Interviewer: The target is a phage tail assembly protein, with this sequence: MIDPNKTFDLKAPFEHEGETYSQVRLRRPKGRELREMRNAAGRPNAAAGDIYFKAYATLSELPEAVFDEMDGVDVRQIEAWLDSLLGN

The starting nanobody, numbered sequentially along its chain, is: EVQLVESGGGLVQPGGSLRLSCAASRFTVGYYRMYWVRQAPGKGLEWVSEIRGSDGSTKYPDSVKGRFTISRDNAKNTLYLQMNSLRPEDTAVYYCAARVIVLDSSGNYVRTFYRGQGTLVTVSS

Folding the sequences together gives this model.
Amino acid sequence: MIDPNKTFDLKAPFEHEGETYSQVRLRRPKGRELREMRNAAGRPNAAAGDIYFKAYATLSELPEAVFDEMDGVDVRQIEAWLDSLLGN
Amino acid sequence: EVQLVESGGGLVQPGGSLRLSCAASRFTVGYYRMYWVRQAPGKGLEWVSEIRGSDGSTKYPDSVKGRFTISRDNAKNTLYLQMNSLRPEDTAVYYCAARVIVLDSSGNYVRTFYRGQGTLVTVSS
């Protein structure tokens, strides 16, 4: 069985709503999520950041606010992983 | 592996002072809400101080407020507890600790409490 999840150890743990996060995990997107991201990217005035952050929240089962507060060094590692799955 | 190692405990007379240290490895103390907790003989764990990672604000229960001061040195990755005006009731094993959200082996987010092995403080005439 292929494990659908990728665990990220945060280089800069942080506090969100009274809890300190030191790890997050994202599952690999299914075809539905990939189609949704592609469709959103094709719309007028598409905002790549909004598309990615919505994907982070969906795949992690955490609110977007968690990723809004996350250090950029950790967001970059998550983005690189997701990009590798998208063929970018 | 995360390690928290307490030191600085010992025997002290009532009214005396001690400074406890907690050296952390693979664990940057400045990111976390850190605690000192203690366990007196035959008793449960009692929280005695807290320092918030985000802004460094501190909290204390009434039993130690004004006598104990939690602090940290981020350059040394070390947490401290200054204990003044010690009383026999302060006799306990003291632990530094952190509460953190991590993943379990099933990929679920769980609240985990890291602590060291403790350092014994005995306050006696």
């Amino acid at each position: 069985m292929i494990d659908p999840n990728k665990t990220f150890d945060l280089k800069a743990p942080f506090e969100h709503e009274g809890e300190t996060y030191s790890q997050v995990r994202l599952r690999r997107p299914k075809g539905r999520e990939l189609r949704e991201m592609r469709n959103a990217a094709g719309r007028p005035n598409a905002a790549a950041g909004d598309i990615y952050f919505k994907a982070y929240a969906t795949l992690s089962e955490l609110p977007e606010a968690v990723f809004d507060e996350m250090d950029g060094v950790d967001v970059r590692q998550i983005e690189a992983w997701l990009d590798s799955l998208l063929g970018n | 592996e995360v390690q928290l190692v307490e030191s600085g405990g010992g025997l002290v007379q009532p009214g005396g002072s001690l400074r406890l240290s907690c050296a952390a490895s693979r664990f940057t103390v400045g990111y976390y809400r850190m605690y000192w907790v203690r366990q007196a003989p035959g008793k449960g764990l009692e929280w005695v101080s807290e320092i918030r990672g985000s802004d460094g604000s501190t909290k204390y229960p009434d039993s130690v407020k004004g006598r104990f001061t939690i602090s940290r040195d981020n350059a040394k990755n070390t947490l401290y507890l200054q204990m003044n005006s010690l009383r026999p009731e302060d006799t306990a094993v003291y632990y530094c600790a952190a509460r953190v959200i991590v993943l379990d082996s099933s990929g679920n987010y769980v609240r985990t409490f890291y602590r060291g092995q403790g350092t014994l403080v005995t306050v006696s005439s």

Designer: Every structure and every effect on binding here is computed, a model's judgment of the interface rather than a measurement.

Interviewer: The first design is I101→D, in the binder's CDR3. The isoleucine lies against target E19, T20 and Y21, and its backbone hydrogen-bonds to T20 and S22. What happens?

Designer: Predicted binding is reduced, so the start remains the running best. The aspartate cannot be placed reliably. It probably suffers from trading a nonpolar surface for a negative charge beside the target's E19.

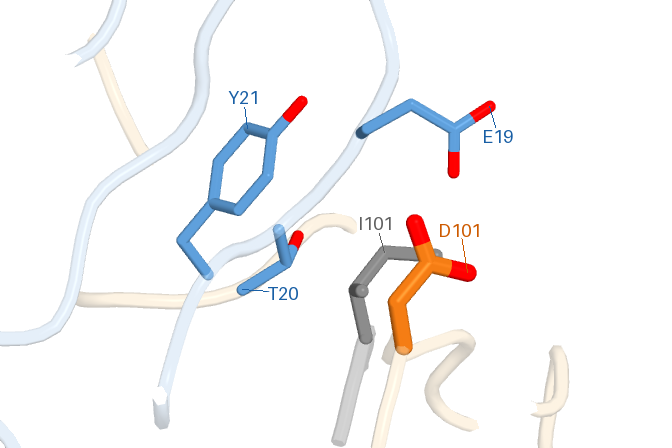
I101→D beside target E19, T20 and Y21, with the old side chain gray, the new one orange and target residues blue. Dashes in these pictures mark polar contacts in a single prediction; the text follows the consensus of the predictions, so the two can differ.

Interviewer: Next door, the binder's V100 rests on target T20 and S22. What does V100→A do?

Designer: Computed binding goes up, and this becomes the running best. Alanine only grazes those residues, and binder I101 loses its packing against T20. The contacts don't explain the gain, though a smaller side chain may let the loop settle more comfortably.

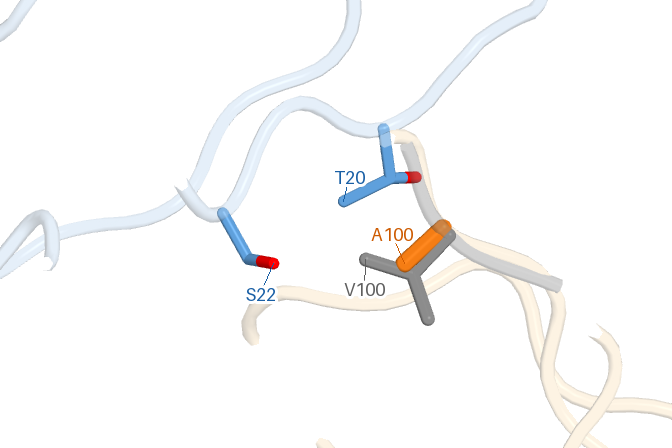
V100→A with target T20 and S22.

Interviewer: And if that alanine, just brushing T20 and S22, is replaced through A100→N?

Designer: That design underperforms in silico, so alanine stays. The asparagine's position is uncertain, but a larger, polar group may be hard to accommodate here.

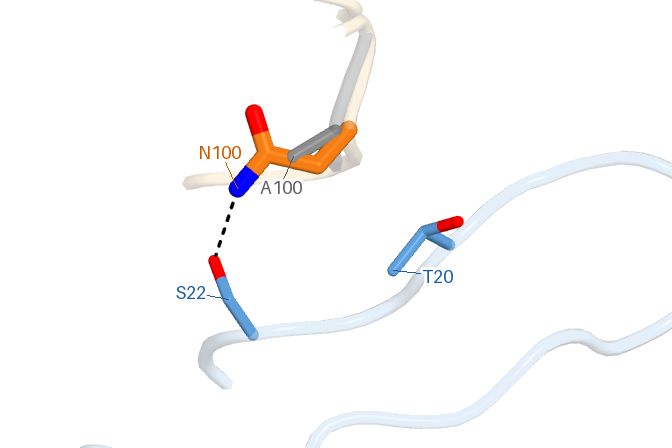
A100→N near target T20 and S22.

Interviewer: Binder L103 contacts target T7, Q23, V24 and R25, with a backbone hydrogen bond to Q23. How does L103→V fare?

Designer: It is predicted to bind far better, and joins A100 in the running best. Valine keeps the same contacts, so they don't account for the difference. My inference is that its shorter, beta-branched side chain, which favors an extended backbone, suits these target strands.

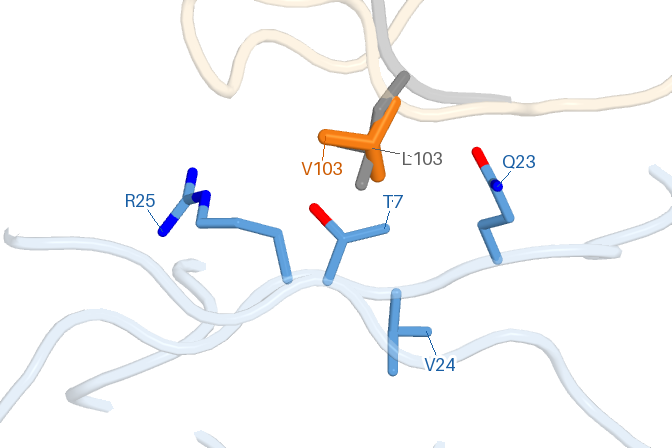
L103→V among target T7, Q23, V24 and R25.

Interviewer: In CDR1, Y32 sits against target P13, T20 and S22. What about Y32→D?

Designer: The modelled interaction gets much weaker, and tyrosine is kept. No dependable placement emerges for aspartate. Aromatic rings stack well on proline, and a short, charged side chain probably cannot cover that patch.

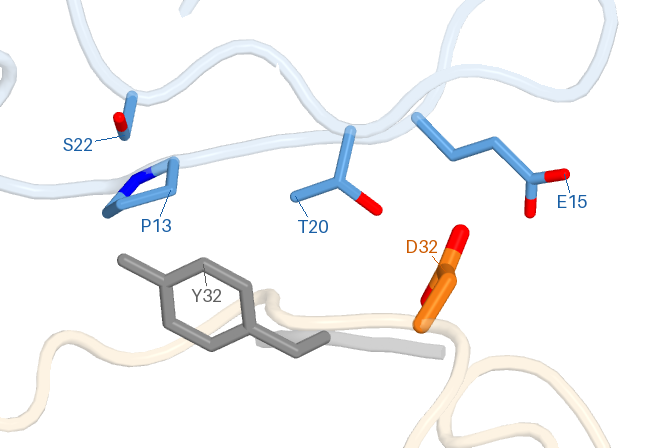
Y32→D with target P13, E15, T20 and S22.

Interviewer: Back in CDR3, R99 forms a salt bridge with target E19. What follows from R99→S?

Designer: Predicted binding is essentially unchanged, so the running best stands. Serine loses the bridge and only skims target T20, while binder S54 gains hydrogen bonding to target E15. Either the bridge matters little or the new bonding offsets its loss.

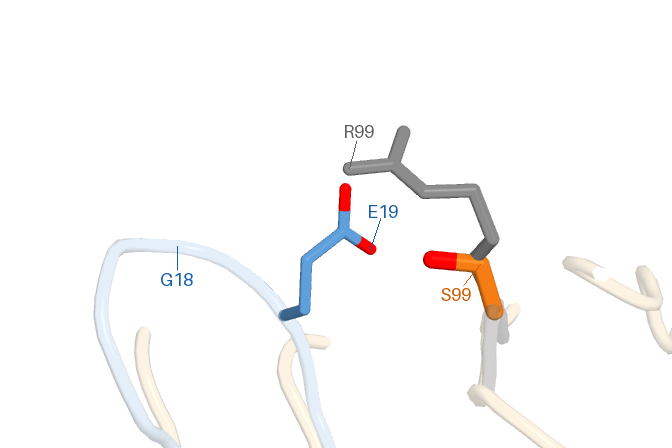
R99→S near target G18 and E19.

Interviewer: R33, in CDR1, has a salt bridge with target E15. How does R33→K compare?

Designer: Computed binding stays about level, and arginine remains. Lysine makes only glancing contact with target E15, G18 and T20. This bridge seems dispensable, perhaps because binder R52 also pairs with E15.

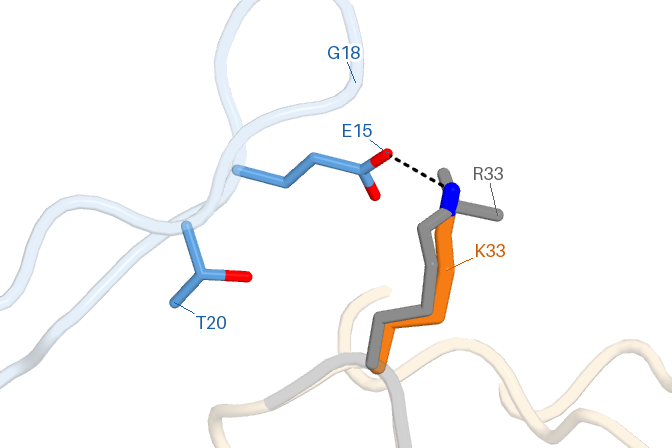
R33→K with target E15, G18 and T20.

Interviewer: Binder G107 hydrogen-bonds through its backbone to target R25. What does G107→D bring?

Designer: It performs about the same in silico and isn't carried forward. Aspartate keeps that bond, and touches and hydrogen-bonds to target N5, while binder I101 gains a backbone bond to Q23. However, the new charge sits near the target's D3, so repulsion may cancel the gains.

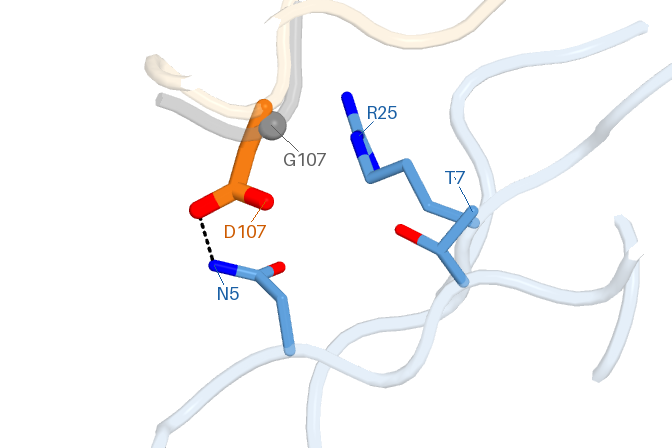
G107→D beside target N5, T7 and R25.

Interviewer: Binder I101 now lies against target E19 and Y21, pairing its backbone with T20 and S22. What happens with I101→F?

Designer: Computed binding goes down sharply, so isoleucine stays. Phenylalanine keeps that packing and pairing but loses a further hydrogen bond from its backbone to S22, while binder R111 gains packing against E19. The ring may be too bulky where the two backbones run together.

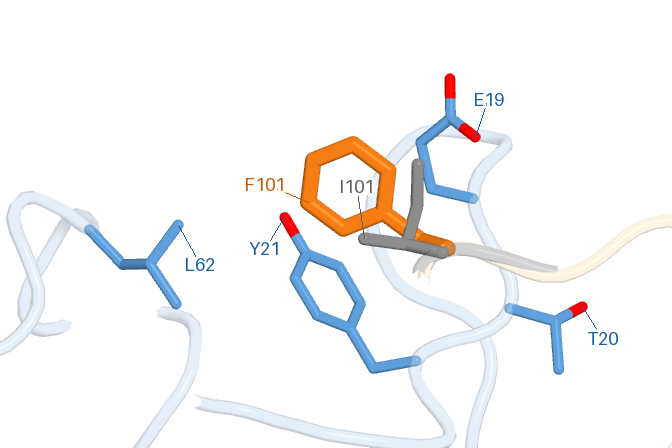
I101→F among target E19, T20, Y21 and L62.

Interviewer: Binder R99 still has its salt bridge to target E19. How about R99→Y?

Designer: Predicted binding is improved, and Y99 enters the running best. Tyrosine gives up the bridge and only brushes target T20, but binder I101 regains packing on T20 and adds a backbone bond to Q23. The benefit may be indirect, through the way the loop sits.

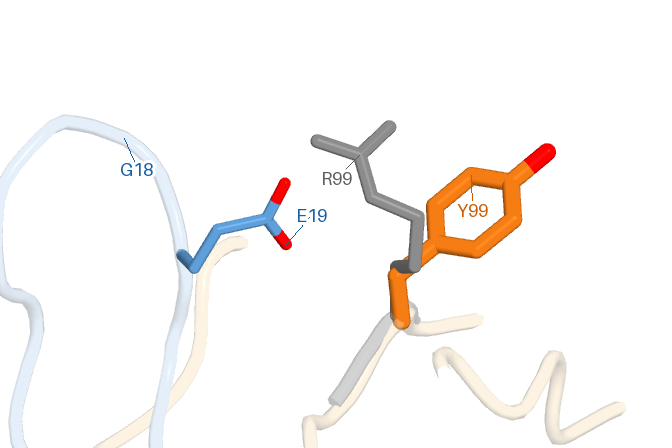
R99→Y near target G18 and E19.

Interviewer: In CDR3, Y109 nestles against target V24, R25 and L62, and hydrogen-bonds to the backbones of R25 and S60. What does Y109→W do?

Designer: That design is predicted to bind far worse and is set aside. Tryptophan touches more of the target, adding Y21 and S60, but exchanges the original hydrogen bonds for one to the Q23 backbone. The extra surface apparently cannot replace tyrosine's fit and well-placed hydroxyl.

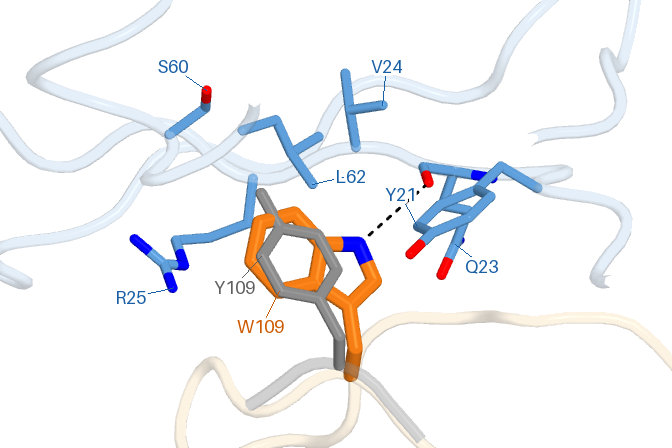
Y109→W with target Y21, Q23, V24, R25, S60 and L62.

Interviewer: Binder V103 touches target T7, Q23, V24 and R25. With Y99 present, what comes of the reversal V103→L?

Designer: It underperforms by a wide margin in silico, so valine is retained. Leucine keeps the backbone bond to Q23 but loses contact with V24. This agrees with the earlier comparison and suggests that shape matters here, since both residues are hydrophobic.

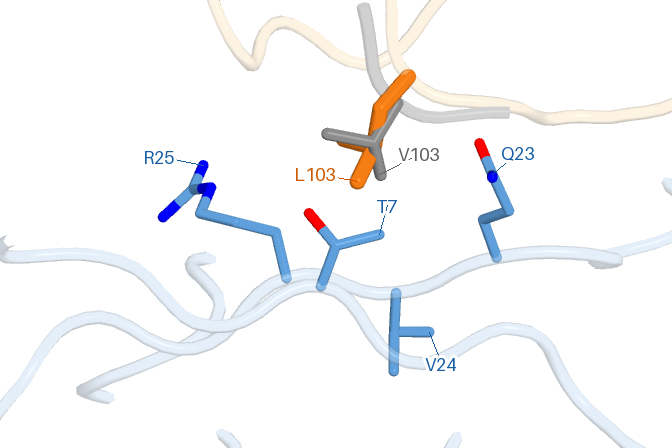
V103→L among target T7, Q23, V24 and R25.

Interviewer: Take binder Y109 again, lying on target V24, R25 and L62 and bonded to the R25 and S60 backbones. What about Y109→Q?

Designer: Predicted binding is greatly reduced, and tyrosine stays. Glutamine still reaches V24 and L62, but loses the R25 packing and the hydrogen bonds. Together with tryptophan, it suggests that neither a ring nor a polar group suffices without tyrosine's geometry.

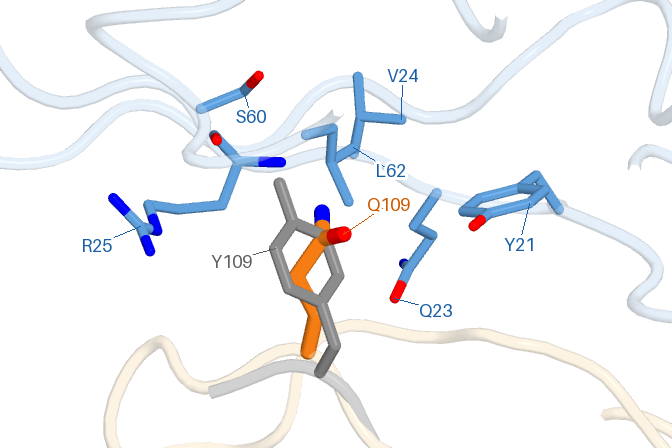
Y109→Q with target Y21, Q23, V24, R25, S60 and L62.

Interviewer: The binder's V102 makes only faint contact with target S22 and Q23. How does V102→Y turn out?

Designer: The modelled interaction gets weaker, leaving the running best as it is. Tyrosine presses against both residues and hydrogen-bonds to S22. Binder Y32 also gains a bond to S22, while I101 loses one. The new ring may disturb a better arrangement around that serine.

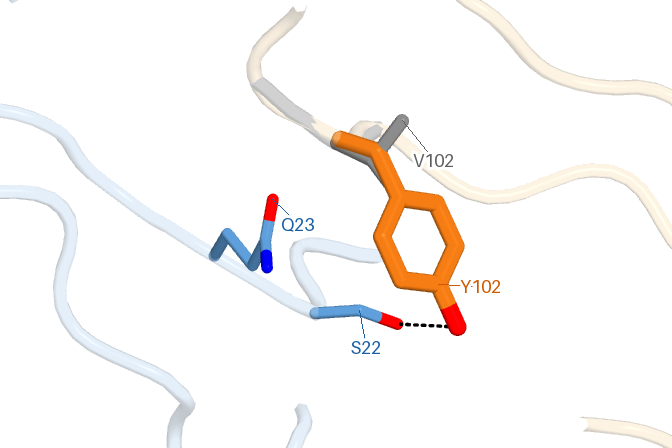
V102→Y beside target S22 and Q23.

Interviewer: And V102→E, from the same light contact with S22 and Q23?

Designer: Computed binding hardly moves, so valine remains. Glutamate touches those residues just as lightly. The position probably tolerates a charge because its side chain stays mostly out of the interface.

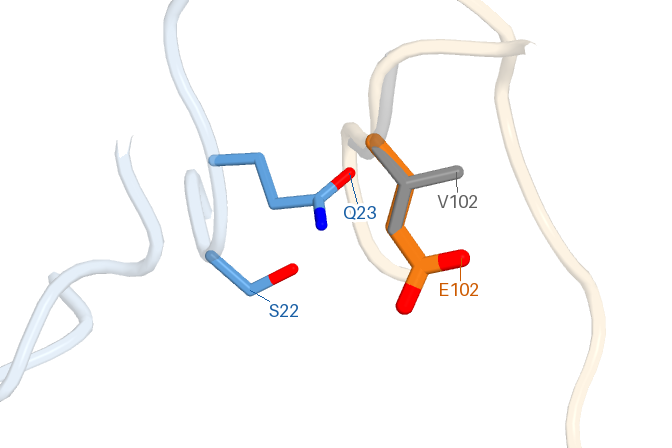
V102→E beside target S22 and Q23.

Interviewer: Binder A100 skims target T20 and S22. What does restoring valine, A100→V, do in this background?

Designer: It is predicted to bind worse, so alanine is kept. Valine leans on S22, and binder I101 loses its backbone bond to target Q23. As with asparagine, extra bulk may hinder the loop's approach.

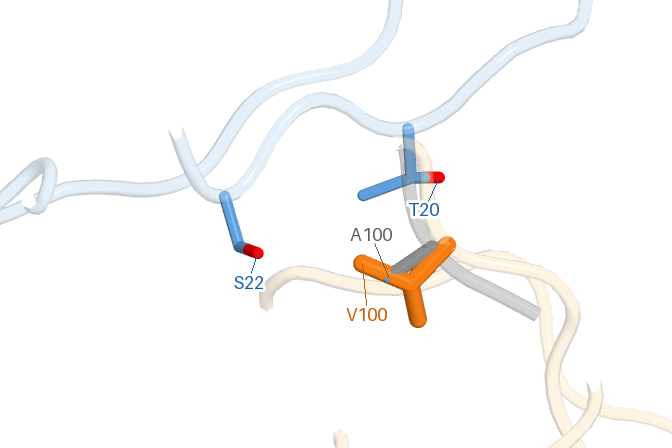
A100→V with target T20 and S22.

Interviewer: Which design is best overall?

Designer: The one carrying the substitutions R99→Y, V100→A and L103→V. It is predicted to bind far better than the start, with moderate confidence in the modelled interface. Its sequence is: EVQLVESGGGLVQPGGSLRLSCAASRFTVGYYRMYWVRQAPGKGLEWVSEIRGSDGSTKYPDSVKGRFTISRDNAKNTLYLQMNSLRPEDTAVYYCAAYAIVVDSSGNYVRTFYRGQGTLVTVSS

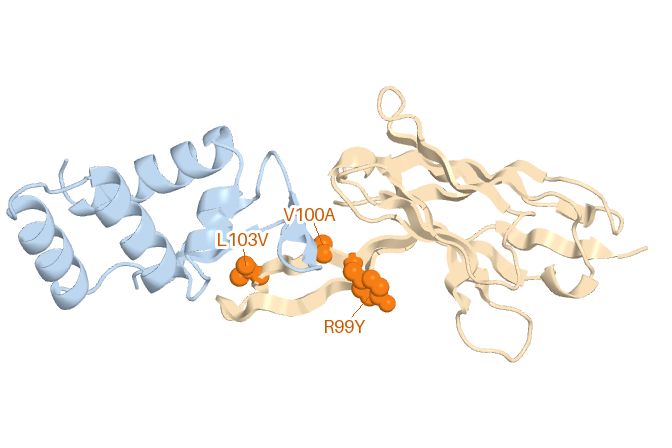
The whole final complex, with the target pale blue, the binder pale orange and side chains that differ from the start as orange spheres.

Interviewer: So what does this target want from a binder?

Designer: The predictions favor a CDR3 that pairs its backbone with target T20, S22 and Q23 and carries compact side chains: alanine at binder position 100, isoleucine at 101 and valine at 103. They also favor tyrosine at 109, reaching the target's R25 and S60 backbones, and at 32, covering target P13. Tyrosine at 99 seems to help indirectly.

Binder arginines pair with target E15 and E19, but the bridges from positions 33 and 99 can each go without a predicted cost. Positions 102 and 107 tolerate an acidic residue. The models disfavor aspartate at 32 or 101, larger residues at 100, aromatic rings at 101 or 102, leucine at 103, and tryptophan or glutamine at 109. Along these strands, a close fit appears to count for more than added contact.